Side-chain changes in a minibinder against a polyketide cyclase

The target was a polyketide cyclase from Pseudonocardiaceae, represented by this sequence: MNRYRFRSLWTVRAAAGDVFDVVTDPGTYPLWWPDIHGVGRIDDDTAEVVCRSVLPYALTFRMHRAEQDLDRGRMMIGMTGDLEGFCRSTVVPGRRTVTLEITQDVIVNKPLLRALAPVARPVFRANHAAMMWRGQRGLRGFLKH

The minibinder began with this sequence: GAAVLFRRDRRGRVWAYIYANGRRTRREIRSADQLRAELRASGAFFPEIIEFNVRVWERVRAQ

All structures here were computed rather than measured, so every effect on binding should be read as a prediction.

The first candidate carried I49L, in the binder's second helix, where I49 lay against target H37, V50 and R52. Next to the parent sequence, the variant was predicted to bind much worse. It could not be placed reliably on the target, and the change was dropped. Leucine has the same volume as isoleucine but branches farther from the backbone, so this site probably depended on shape as well as hydrophobicity.

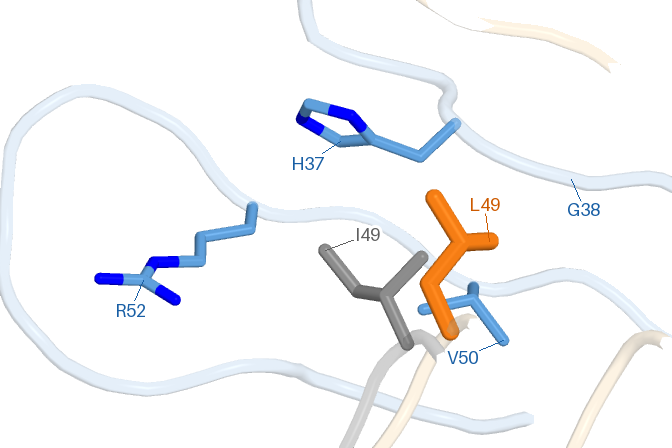
I49L beside target H37, G38, V50 and R52, with the old side chain in gray, the new one in orange and target residues in blue. Each close-up shows one of several predicted models, with close polar atoms joined by dashes; some don't hold up in repeat predictions, and the text doesn't count them.

The next change was R59I, farther along that helix. Binder R59 touched target I42 and formed a salt bridge with target E48, while lying near the like charge of target R62. The substitution reduced predicted affinity and was not kept. No dependable binding arrangement emerged. A short, branched side chain may have lacked the reach to span this patch, outweighing any relief from charge repulsion.

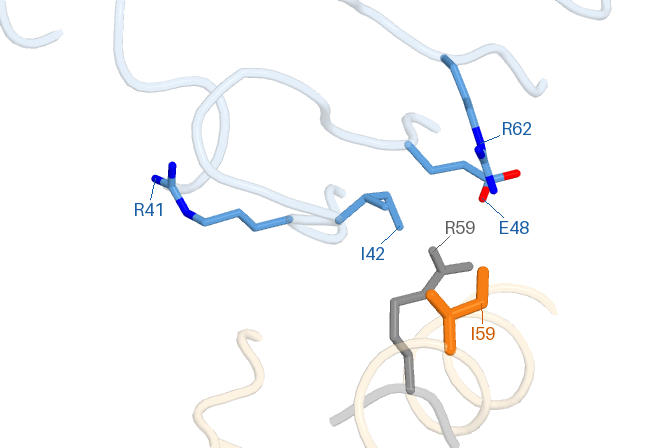
R59I with target R41, I42, E48 and R62.

Q63Y altered the binder's last residue, which only grazed target R41. With this change, binding was expected to decrease sharply relative to the parent sequence, so glutamine stayed. The variant's position on the target was uncertain, and the faint original contact did not explain so large a loss.

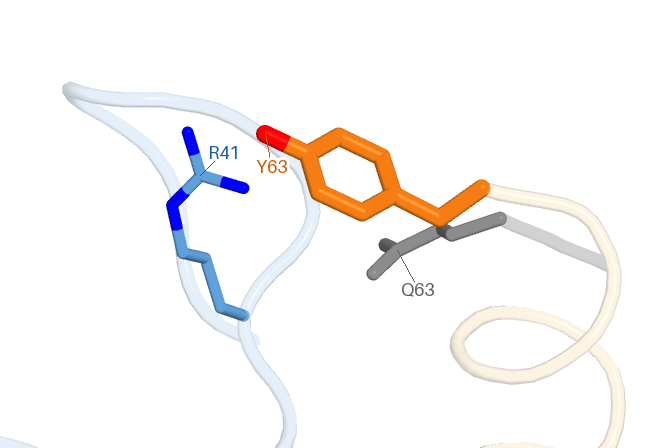
Q63Y near target R41.

F52W enlarged a residue of the second helix whose ring covered target G38, V39, E48, V49, V50 and T60. With the parent sequence as the baseline, the change lowered computed affinity and was set aside. The modelled complex was too uncertain to supply new contacts. The larger indole ring may have been hard to fit between the helix and the target's strands.

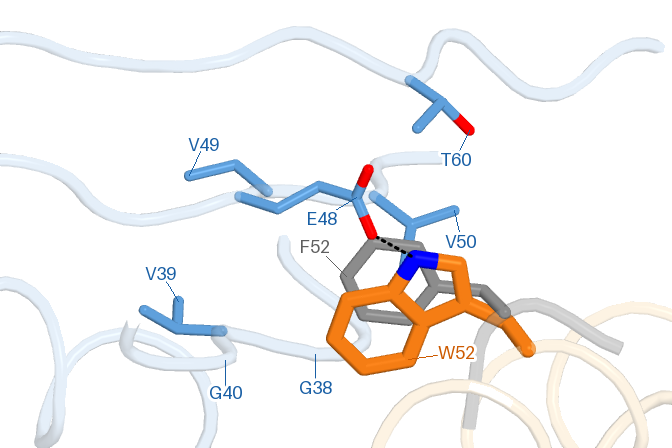
F52W with target G38, V39, G40, E48, V49, V50 and T60.

One candidate combined L5W in the first strand with R55D in the second helix. Binder L5 rested on target L31, and binder R55 formed a salt bridge with target E48. For this pair, predicted binding got much worse, and neither change was kept. No convincing complex was found. Tryptophan could have crowded target L31, and aspartate could have repelled target E48, but their effects could not be separated.

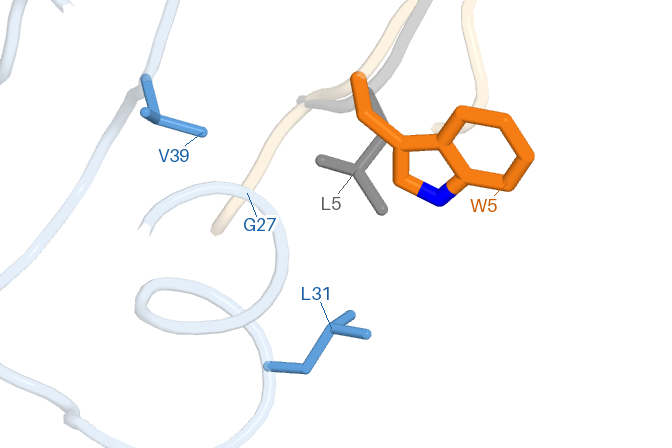
L5W with target G27, L31 and V39, the variant superimposed on the parent's pose.

V56I added a methylene group to a second-helix residue that sat over target G40. Compared with the parent sequence, the variant was predicted to bind worse, and valine was retained. The variant had no well-defined placement. Because glycine lets a neighbouring helix approach closely, there may have been little room for the extra bulk.

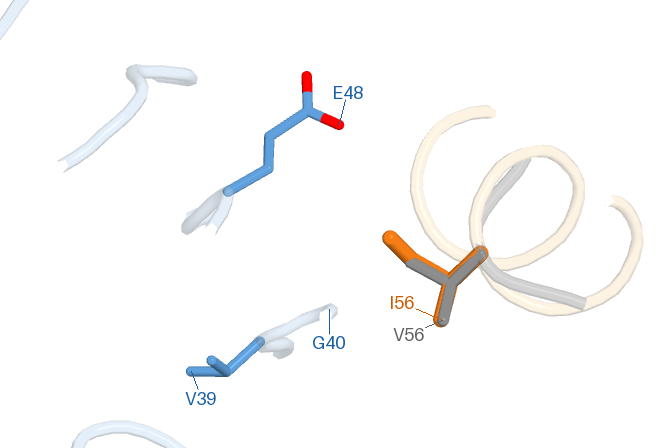
V56I beside target V39, G40 and E48.

A2E and F52Y were then made together. Binder A2, in the opening loop, brushed target I36 and H37, while binder F52 covered the strand surface around target V39, V50 and T60. The substitutions greatly reduced predicted affinity and were discarded, leaving no trustworthy contacts to inspect. Crowding by the added hydroxyl would be consistent with F52W, although the new charge at binder position 2 could also have been responsible.

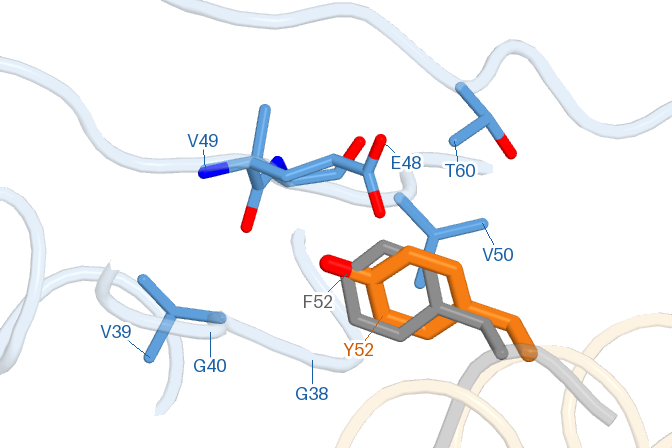
F52Y with target G38, V39, G40, E48, V49, V50 and T60.

Another candidate paired R55E with V60L, both in the second helix. Binder R55 had its salt bridge to target E48, whereas binder V60 made no consistent contact. Binding was expected to stay about level with the parent sequence, which was left unchanged. Neither new side chain engaged the target steadily. Elsewhere, binder A3 met target H37, binder V4 formed a backbone hydrogen bond with that histidine, and binder L5 reached target P30. These gains may have offset the lost salt bridge, or the bridge may have contributed little.

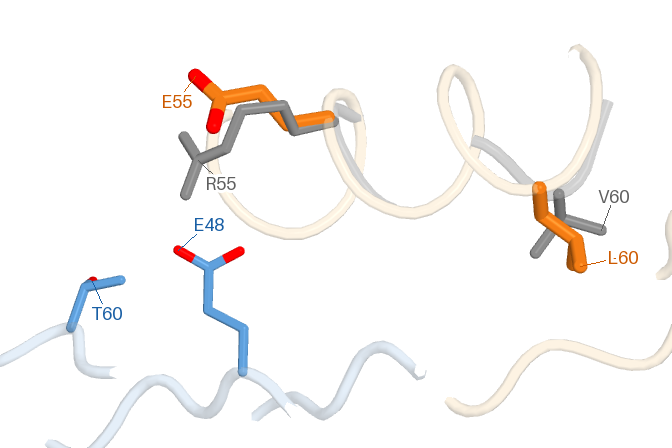
R55E and V60L with target E48 and T60.

F46L changed the loop before the second helix, where the binder's phenylalanine leaned on target R52 and P56. Relative to the parent sequence, it raised predicted affinity substantially, and the variant became the new parent sequence. L46 kept those contacts and added target Y57. Binder A3 and V4 also engaged target H37, and binder L5 met target P30. The same strand contacts had appeared in the preceding candidate without a net benefit, so they were unlikely to be the whole explanation. A smaller side chain may have settled against the target's loop more easily than the aromatic ring.

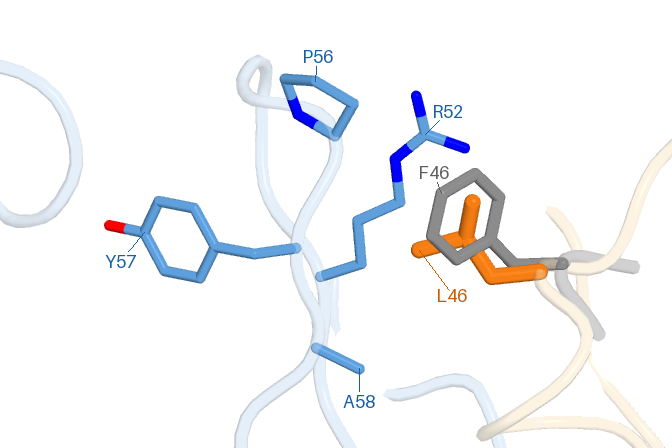
F46L with target R52, P56, Y57 and A58.

F6Y added a hydroxyl to a first-strand residue that had no lasting contact with the target in this parent. Here, predicted binding got much worse, and the candidate was rejected. Its placement was unreliable, and the contacts offered no explanation for the loss.

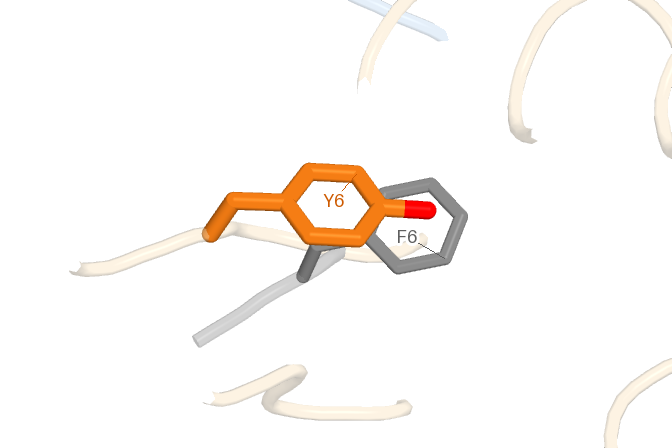
F6Y, with no target residue close enough to be drawn.

R59Q returned to the binder arginine that paired with target E48 and lay near target R62. Next to the parent sequence, the variant was predicted to bind worse, so arginine remained. Q59 only skimmed target R41, and the salt bridge from binder R55 to target E48 vanished along with that from position 59. The shorter, neutral glutamine apparently gave up the arginine's interaction without supplying useful packing in its place.

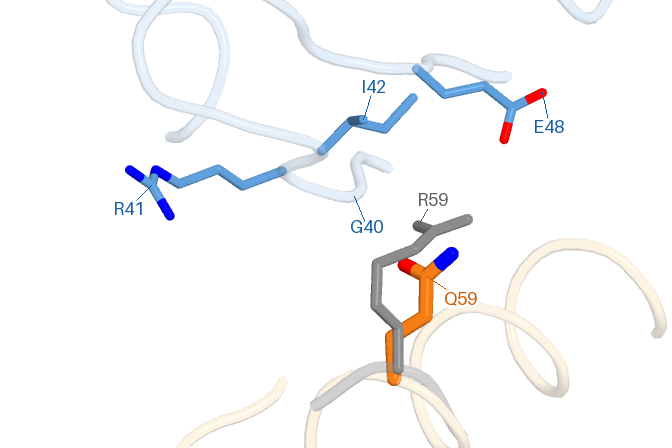
R59Q with target G40, R41, I42 and E48.

R7E reversed the charge of a first-strand residue that had no steady partner on the target. The substitution enhanced predicted affinity and joined F46L in the parent sequence. E7 lay against target R41 and formed a salt bridge with it, and the binder shifted on the target. Binder A2 gained a backbone hydrogen bond to target H37, binder V4 paired with the backbone of target V39, and binder L5 moved from target P30 and L31 onto V39. Binder L46 lost its contact with target Y57. Turning a possible repulsion into an attraction probably helped draw the first strand alongside the target's strand.

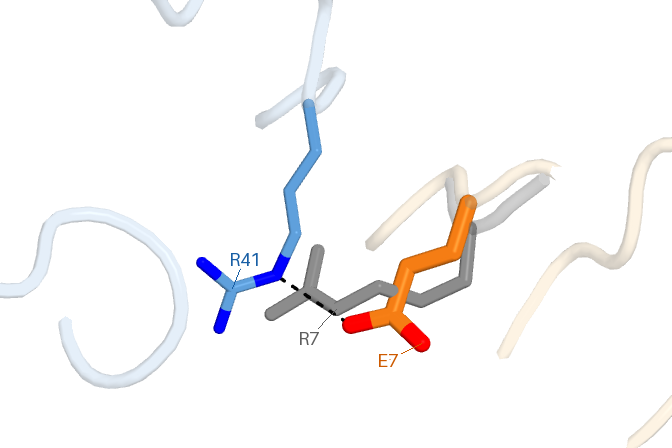
R7E with target R41, the previous binder superimposed on the new pose.

A3V enlarged a small first-strand residue tucked against target P30 and H37. Binding was expected to fall far below that of the parent sequence, and alanine was kept. The variant could not be positioned with any certainty. A branched side chain may have held the strands too far apart for the neighbouring backbone hydrogen bonds.

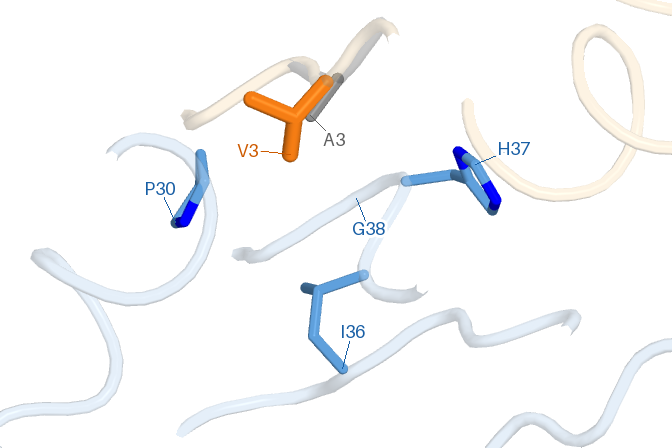
A3V with target P30, I36, H37 and G38, the variant superimposed on the parent's pose.

V4F changed the adjacent binder residue, whose backbone was hydrogen bonded to the backbones of target H37 and V39. With the parent sequence as the baseline, it lowered computed affinity markedly and was dropped. No clear binding mode was obtained. Phenylalanine can make the same backbone bonds as valine, so its bulk may instead have disturbed the packing that held this strand in place.

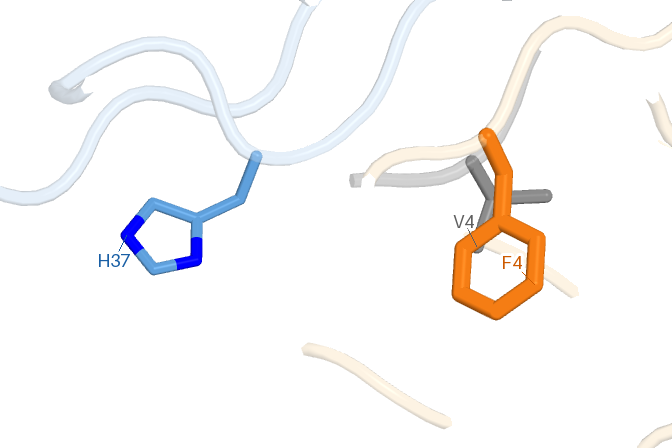
V4F beside target H37.

The following candidate combined A3G with V4F, altering both the alanine against target P30 and H37 and the valine paired with target H37 and V39. For this combination, predicted binding again got much worse than that of the parent sequence, and neither change was carried forward. The complex remained poorly defined. V4F alone had been enough for a large loss, and removing the neighbouring methyl group did not rescue it. The effect of A3G by itself stayed unknown.

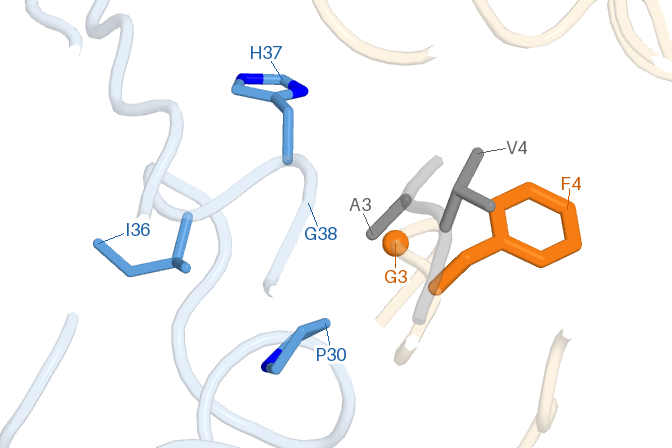
A3G and V4F with target P30, I36, H37 and G38.

F6Y was next combined with F52E. In the shifted parent, binder F6 paired its backbone with target V39 and R41 and lay over target G40, while binder F52 touched target V50, A58 and T60. Next to the parent sequence, the variant was predicted to bind better, and both changes were adopted. Y6 preserved the contacts of F6. E52 still touched target V50 and now hydrogen bonded to target T60, and the binder's own E48 met target A58 and hydrogen bonded to its backbone. A slimmer, polar side chain may have suited this partly polar surface, but neither change could be credited alone. F6Y by itself had fared badly before the shift, so its effect probably depended on the pose or on the accompanying change.

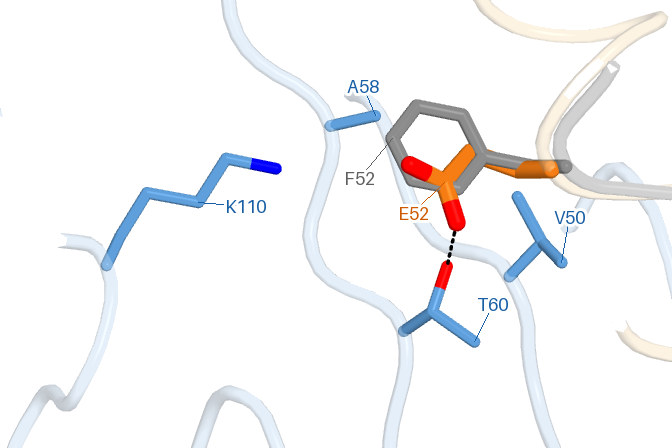
F52E with target V50, A58, T60 and K110.

L46P revisited the binder's loop, where leucine now rested only on target R52. The substitution was roughly neutral for predicted affinity, and leucine stayed. P46 made only glancing contact with target R52, while binder E48 gained a salt bridge to that arginine. The bridge may have compensated for the lost packing. The result also fitted the idea that a compact residue mattered more here than leucine in particular.

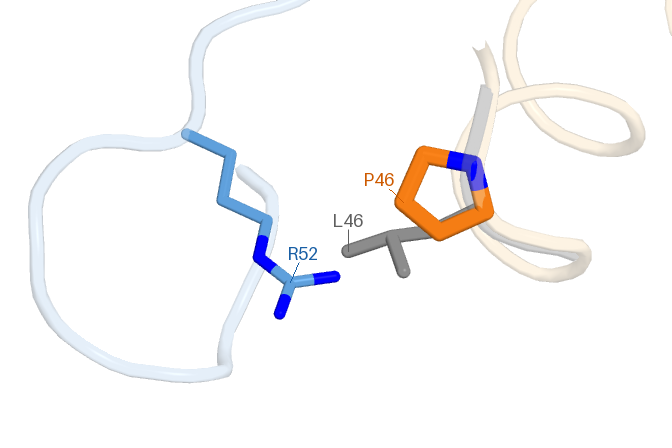
L46P beside target R52.

F45Y added a hydroxyl to the neighbouring loop residue, which lightly brushed target H37. Binding was expected to stay about level with the parent sequence, and the change was not taken up. Y45 made the same marginal contact, suggesting that the hydroxyl had little to gain or disturb at the rim of the interface.

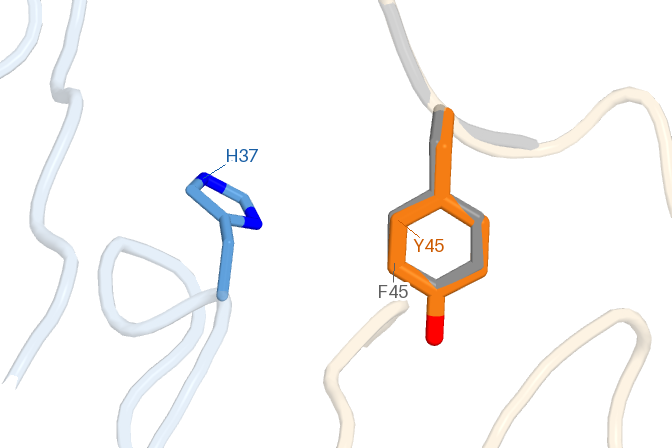
F45Y near target H37.

R59Y replaced the binder arginine that now both lay against target E48 and formed a salt bridge with it. The change kept computed affinity near that of the parent sequence, which was retained. Y59 rested instead on target I42 and R62. Unlike isoleucine and glutamine in earlier parents, the long aromatic side chain may have found enough packing to make up for the salt bridge, although the differing backgrounds limited the comparison.

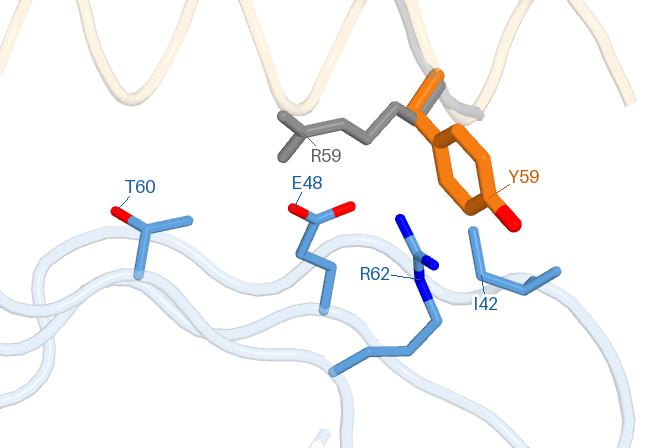
R59Y with target I42, E48, T60 and R62.

The best design overall carried F6Y, R7E, F46L and F52E. Its interface was modelled with confidence, and it was predicted to bind far better than the starting design.

Its sequence was: GAAVLYERDRRGRVWAYIYANGRRTRREIRSADQLRAELRASGAFLPEIIEENVRVWERVRAQ

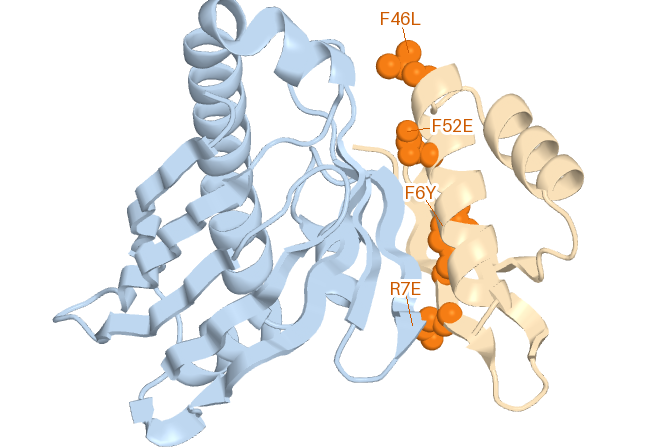
The whole final complex, with the target in pale blue, the binder in pale orange and the side chains that differ from the start as orange spheres.

Taken together, the predictions favored a binder that laid its first strand along target H37 to R41, held by backbone hydrogen bonds from binder positions 2, 4 and 6. The preferred side chains along that strand were a small alanine at position 3 against target P30 and H37, valine at 4, and an acidic residue at 7 opposite target R41. Binder L5 on target V39, binder Y6 over target G40 and binder Y19 on target P30 and L31 completed the packing on this side.

Across the binder's loop and second helix, the predictions favored a compact residue at position 46 near target R52 and isoleucine at 49 against target H37 and R52. Glutamate at 52, introduced together with tyrosine at 6, gave a hydrogen bond to target T60, while binder E48 and N53 bonded to the backbones of target A58 and H37, respectively. Valine was preferred to isoleucine at binder position 56, and position 59 did best with a long side chain, either arginine reaching target E48 or tyrosine reaching target I42 and R62. The changes to avoid, in the backgrounds where they were modelled, were extra bulk at binder positions 3, 4, 52 and 56, leucine at 49, isoleucine or glutamine at 59, and tyrosine at 63.